The starting design is a 63-residue helical minibinder set against an SCP2 domain-containing protein from Actinomycetota. All structures here are modeled, so read every effect on binding as a prediction rather than a measurement.

Target sequence: MRPAEQIDHDPRETPHMVKWLTQEWLDEFKRLAQSQPERPGASARMQYVVTGGPDGEVRYYWDLENGKLLDTRLGDLPDSEVVLTQSYEDALKIQKGDLDPNAAFMQGRVKVTGNMAKLMSLLPITNSPEYKQLQTEVLAITEF

Starting binder sequence: QYFTPEALADSLIEAADEMNSEEIVDAARDFFNYFAKFISPEKYKKLKKLFDKKLEEFEKKKQ

The predicted pose of the binder on its target:
């Protein structure tokens, strides 16, 4: 993870790019997400599992409280309320904006277990223009 | 074991009372309206009634 994570040369030529699905990438996602609005009730402890990628299975989590991302980290979240599992290729398409995540879910391209009301509580976030802007900002700093 | 649109609908019918925000209920209704073709008409009708009822309750509280 660490040896390949950083563009460590001439900063005048390129913005700092961060390798997708690393802890550094998650830290940047969290930093960029600090501007997201508070959304009462949009709270869930989410576990993500990405399978079949070049480095094998990647597990990470989001800890969301009222629309705010409190933490995101590689590994497992104790007491996760929802587990989302998807292939690396589908996750890549979603991250690049080539596949709508709601459509992917309804097409059976995402495995979901856990508390479905909690999963639905995040829809105001994922449908919001603020979240779409966040995804644009994240994409601009992501190296695949 | 694997979640499907039908299983989501079943789970939400059981847990609709856990959706305590008008914004969340409205977003869930729009989600299932858009994806109605992925669930049985019977389940879609049950969900619609649940969402409409909860949204009416929120409207009554806005006096």
């Amino acid at each position: 993870m660490r040896p390949a994570e950083q563009i460590d040369h001439d900063p005048r030529e390129t913005p700092h790019m961060v390798k997708w699905l690393t802890q550094e990438w998650l830290d940047e996602f969290k930093r960029l997400a600090q501007s997201q609005p508070e959304r009462p009730g949009a709270s869930a402890r989410m576990q993500y599992v990405v399978t079949g990628g070049p480095d094998g299975e990647v597990r990470y989590y989001w800890d969301l409280e009222n629309g705010k991302l409190l933490d995101t980290r590689l590994g497992d979240l104790p007491d996760s309320e929802v587990v989302l599992t998807q292939s690396y290729e589908d996750a890549l398409k979603i991250q690049k904006g080539d596949l709508d995540p709601n459509a992917a879910f309804m097409q059976g391209r995402v495995k979901v277990t856990g508390n479905m009301a909690k999963l639905m509580s995040l829809l105001p976030i994922t449908n919001s223009p603020e979240y779409k802007q966040l995804q644009t900002e994240v994409l601009a700093i992501t190296e695949f | 074991q694997y979640f499907t649109p039908e299983a989501l609908a079943d789970s939400l019918i059981e847990a609709a009372d856990e959706m305590n925000s008008e914004e969340i209920v409205d977003a869930a209704r729009d989600f299932f309206n858009y994806f109605a073709k992925f669930i049985s008409p019977e389940k879609y009708k049950k969900l619609k009634k649940l969402f409409d009822k909860k949204l009416e309750e929120f409207e009554k509280k806005k006096q």

The binder lays its first two helices across a largely hydrophobic patch, where its Phe3, Leu8, Leu12, Phe31 and Phe35 together cover target Phe105, Met106, Met116, Met120 and Leu123. Binder Glu18 hydrogen-bonds to target Asn115, and binder Glu23 forms a salt bridge with target Arg39. Each mutation is made in the working design, meaning the best binder so far.

Q: What does Phe3→Tyr, in the binder's opening loop, do to predicted affinity?

A: It leaves it about unchanged, so Phe3 stays. The ring keeps target Val112 and Met116 and, with its new hydroxyl, exchanges Phe105 for Thr113, apparently an even trade.

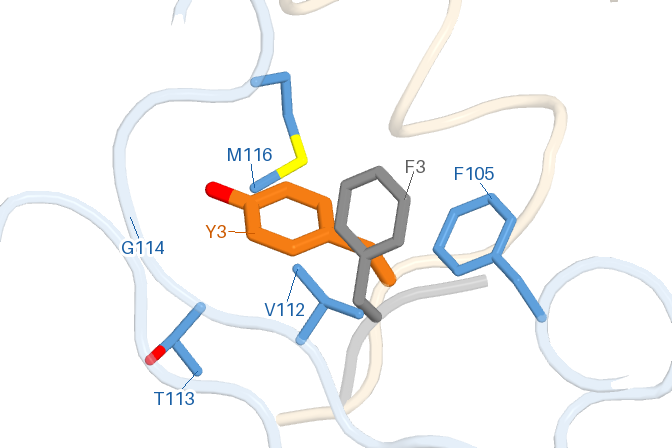
Phe3→Tyr, with the old side chain in gray, the new one in orange, and target Phe105, Val112, Thr113, Gly114 and Met116 in blue. The close-ups each come from a single predicted structure, whose polar contacts are dashed; some don't hold up in repeat predictions, and the text doesn't count them.

Q: True or false: the Phe31→Tyr variant, altered in helix 2, binds about as well as the working design?

A: False; it is predicted to bind worse and is dropped. Tyrosine keeps target Asn102 and Leu123 and reaches Met120, but loses Phe105 and Met106. A hydroxyl may be unwelcome among these mostly nonpolar neighbors.

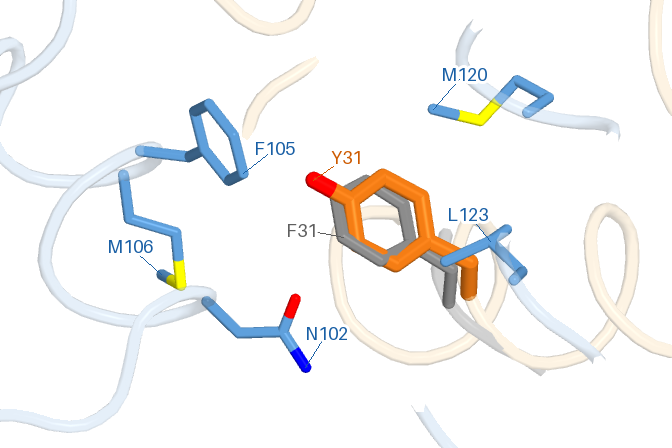
Phe31→Tyr with target Asn102, Phe105, Met106, Met120 and Leu123.

Q: How does Phe3→Leu stack up against the working design?

A: Roughly level in modeled binding, and Phe3 remains. Leucine still rests against target Val112 and Met116 but misses Phe105, suggesting that this contact from the loop is dispensable.

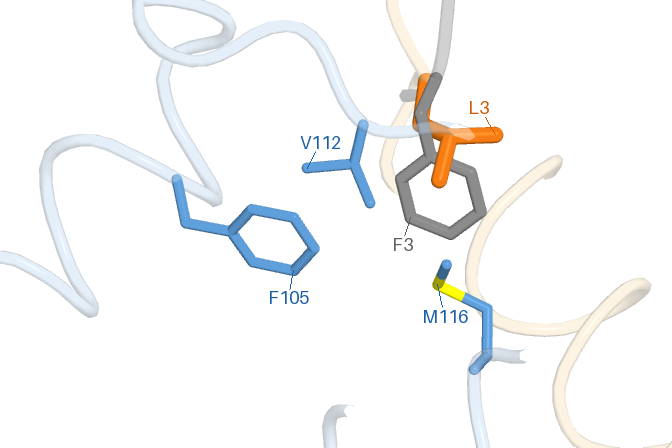
Phe3→Leu with target Phe105, Val112 and Met116.

Q: Would Leu8→Met, in helix 1, hurt the binder's grip?

A: No, it is predicted to improve it greatly, and Met8 joins the working design. Methionine holds target Phe105 and Met116 while releasing Met120. Binder Ser11 gains a hydrogen bond to the target's Met116 backbone, and binder Asn20 and Ile24 reach target Gly41 and Ala42, respectively, though binder Phe31 loses target Met106. The flexible, unbranched side chain may let the helix settle more comfortably.

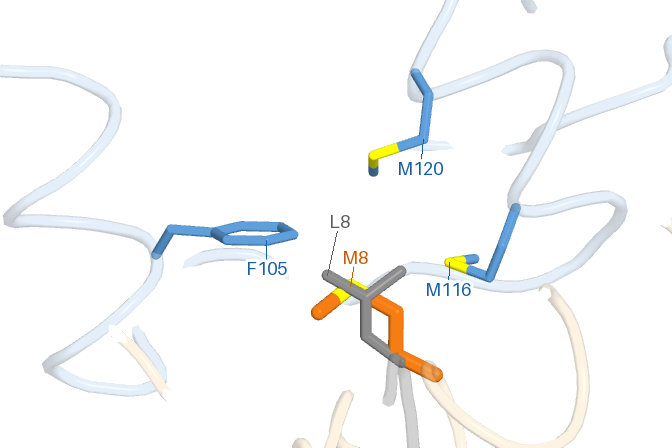
Leu8→Met with target Phe105, Met116 and Met120.

Q: Does binding get worse or better with Asn20→Pro, in the loop between the first two helices?

A: Far worse, the prediction says, so Asn20 stays. Asparagine lies against target Gly41, whereas the proline variant cannot be placed reliably on the target. Proline restricts the backbone and may distort the turn, but there are no dependable contacts to confirm this.

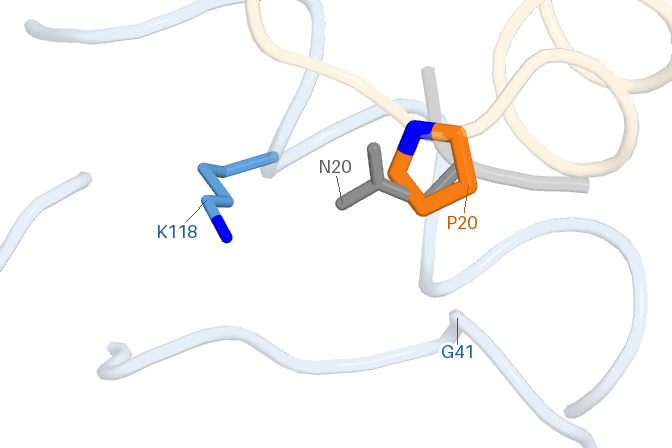
Asn20→Pro, overlaid on the working design's pose, with target Gly41 and Lys118.

Q: Judge Met8→Phe: does binding drop?

A: Yes, predicted binding drops sharply, and Met8 is retained. The ring keeps target Phe105 and Met116 and adds Met120. However, binder Ser11 loses its hydrogen bonds to the target backbone at Gly114 and Met116, and binder Leu12 parts from target Met116. A rigid, bulky group here may prop the helix away.

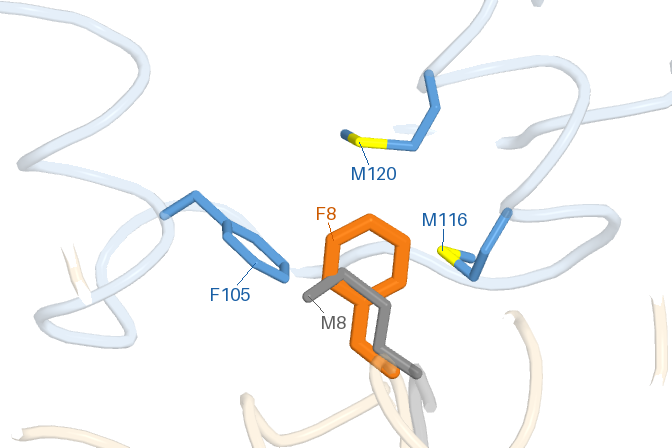
Met8→Phe with target Phe105, Met116 and Met120.

Q: With Met8 in place, what does Phe3→Tyr do to affinity?

A: It raises predicted affinity, and Tyr3 is carried forward. As before, the ring swaps target Phe105 for Thr113 and keeps Val112 and Met116; binder Asn20 also loses target Gly41. These contacts do not explain why a previously neutral mutation now helps, but its value appears to depend on binder position 8.

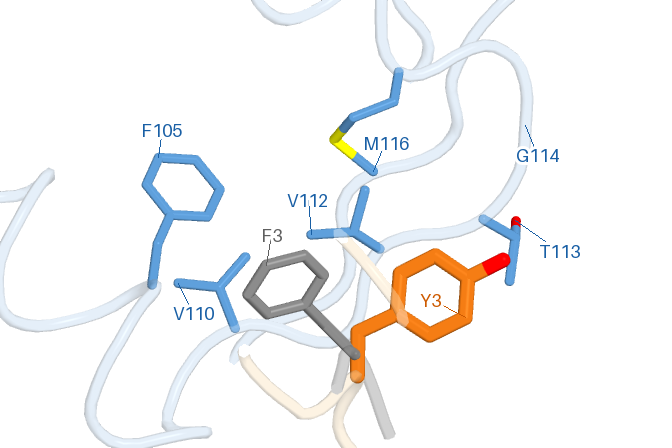
Phe3→Tyr with target Phe105, Val110, Val112, Thr113, Gly114 and Met116.

Q: True or false: the Pro5→Asp variant, altered early in helix 1, and the working design bind about equally?

A: False; its computed binding is much weaker, and it is set aside. Proline touches target Met106, while aspartate finds no lasting partner. Binder Tyr3 also loses target Val112, Thr113 and Met116, although binder Ala15 gains target Ala117. A charge beside this hydrophobic surface may dislodge the opening loop.

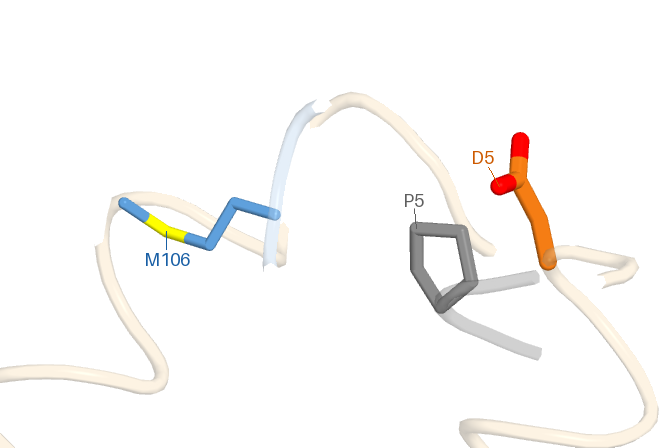
Pro5→Asp with target Met106.

Q: How does Phe31→Met compare with the working design?

A: It falls behind in predicted binding, so Phe31 stays. In the working design, the ring spans target Asn102, Phe105, Met106, Met120 and Leu123. Methionine gives up Asn102 and Met106, suggesting that a slim hydrophobic chain cannot replace the broad ring.

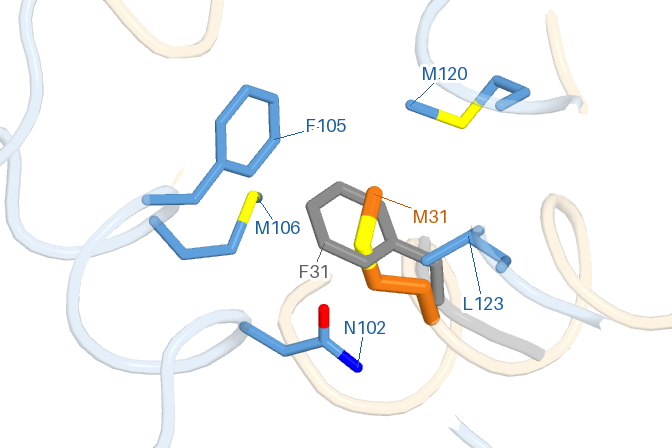
Phe31→Met with target Asn102, Phe105, Met106, Met120 and Leu123.

Q: Would Phe31→Tyr hurt the grip now that the binder carries Tyr3 and Met8?

A: Yes, it is again expected to weaken binding and is not kept. This time only target Phe105 slips from the ring's contacts. Both Tyr31 variants lose that partner, so the hydroxyl probably shifts the ring away from it.

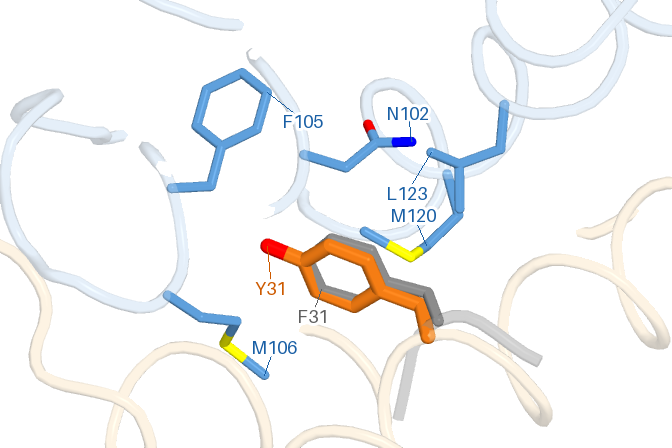
Phe31→Tyr amid target Asn102, Phe105, Met106, Met120 and Leu123.

Q: Is binding worse or better with Phe32→Tyr, in helix 2?

A: Much worse, as modeled, and Phe32 remains. Phenylalanine only grazes target Met120, and tyrosine has no consistent contact. Binder Tyr3 and Met19 gain target Phe105 and Met120, respectively, but helix 1 loses its Ser11 and Glu18 hydrogen bonds to target Gly114 and Asn115, and its Leu12 contact with target Ala117. The hydroxyl may disturb how the binder's helices fit together.

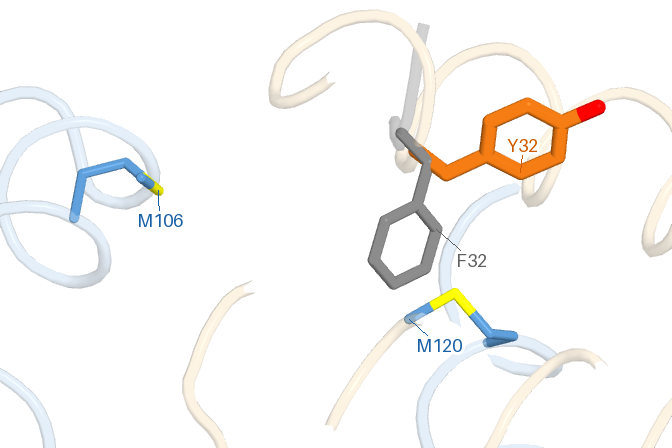
Phe32→Tyr with target Met106 and Met120.

Q: Judge Ser21→Trp, in the loop after helix 1: does binding drop?

A: Yes, the predicted drop is large, so Ser21 stays. Serine just brushes target Pro40, and the variant has no trustworthy bound arrangement. Tryptophan may be too bulky for the turn, though no contacts can establish that.

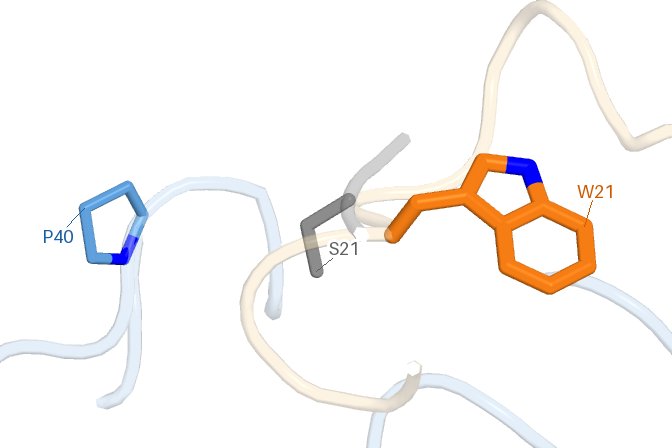
Ser21→Trp, overlaid on the working design's pose, with target Pro40.

Q: What does Met19→Val, in the same loop, do to affinity?

A: It lowers predicted affinity greatly and is discarded. Methionine sits against target Ala117, while valine only skims Ala117 and Met120. Binder Phe51 gains target Met120, but binder Ser11, Leu12 and Glu18 lose the same contacts as with Phe32→Tyr. The longer side chain may help keep helix 1 seated.

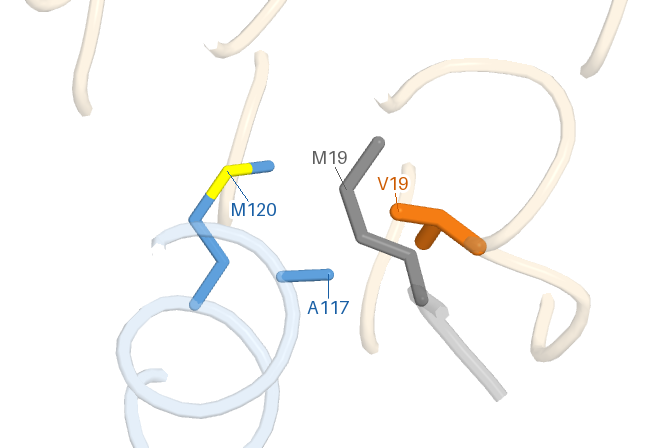
Met19→Val with target Ala117 and Met120.

Q: True or false: Ser11→Ala, in helix 1, leaves binding about the same?

A: True, the two are predicted to bind about equally, and Ser11 stays. Alanine gives up the hydrogen bond to the target's Gly114 backbone but still touches Met116, while binder Phe38 gains target Met106. Losing that bond alone therefore seems unlikely to explain the earlier large declines.

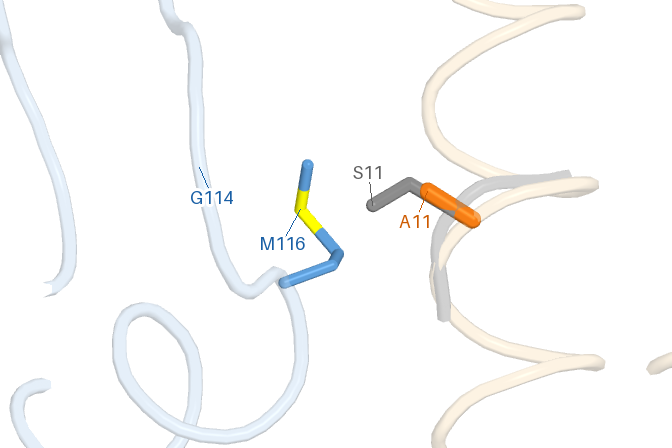
Ser11→Ala with target Gly114 and Met116.

Q: How does Pro5→Phe stack up against the working design?

A: Ahead of it in predicted binding, and Phe5 is adopted. Where proline touches target Met106, the new ring meets Phe105. Binder Tyr2, Tyr3 and Phe38 also gain target Thr85, Gly114 and Met106, respectively. Unlike aspartate, an aromatic group suits this nonpolar surface and may steady the neighboring loop.

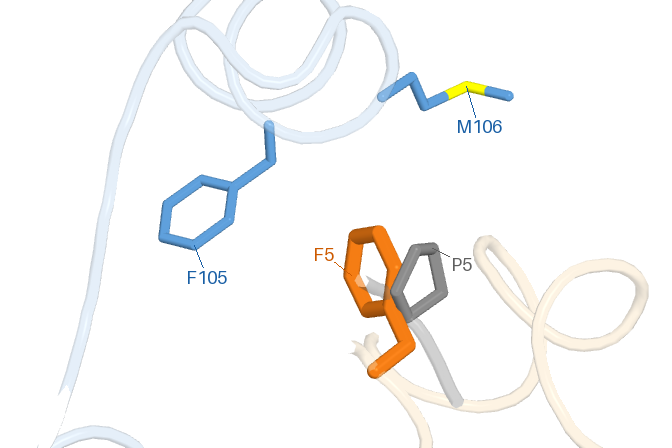
Pro5→Phe with target Phe105 and Met106.

Q: Would Glu59→Arg, in helix 3, hurt the binder's grip?

A: No, binding is expected to hold steady, and Glu59 stays. Neither side chain stays in touch with the target, which probably explains why reversing the charge matters little.

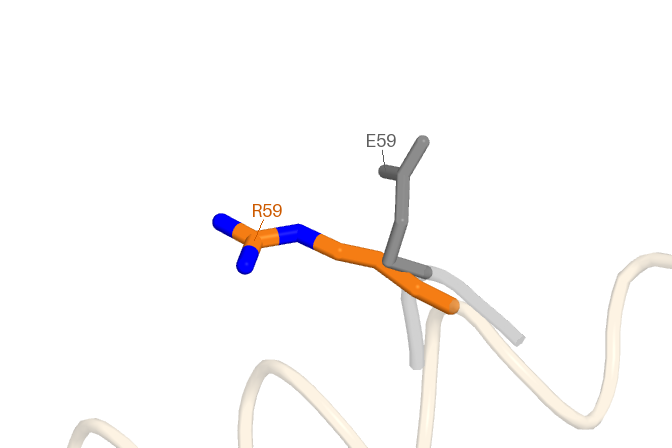
Glu59→Arg, with no target residue near enough to draw.

The best design overall combines Phe3→Tyr, Pro5→Phe and Leu8→Met. It is predicted to bind far better than the starting design, with a confidently modeled interface.

Final binder sequence: QYYTFEAMADSLIEAADEMNSEEIVDAARDFFNYFAKFISPEKYKKLKKLFDKKLEEFEKKKQ

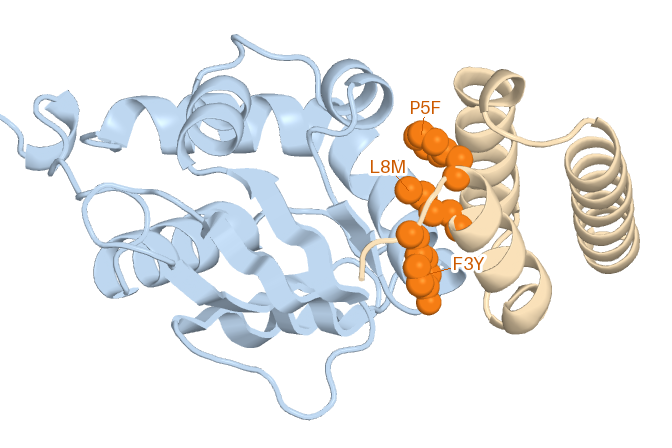
The final complex, with the target in pale blue, the binder in pale orange, and the mutated side chains Tyr3, Phe5 and Met8 as orange spheres.

The predictions favor a binder that covers target Phe105, Met106, Met116, Met120 and Leu123 with hydrophobic side chains of particular shapes: flexible methionine at binder position 8 and phenylalanine at positions 5 and 31. Alongside Met8, they prefer tyrosine at position 3, which in the final model hydrogen-bonds to the target backbone at Val112 and Gly114. Binder Leu12, Ile24 and Phe35 extend the nonpolar surface, and Glu18 and Glu23 supply polar links, though no variant tests these directly. Alanine at position 11 and arginine at 59 are tolerated.

The predictions also favor keeping binder Met19 and Phe32, despite their limited contact with the target. They argue against aspartate at position 5, leucine or phenylalanine at 8, methionine at 31, a ring hydroxyl at 31 or 32, and valine at 19, proline at 20 or tryptophan at 21 in the connecting loop.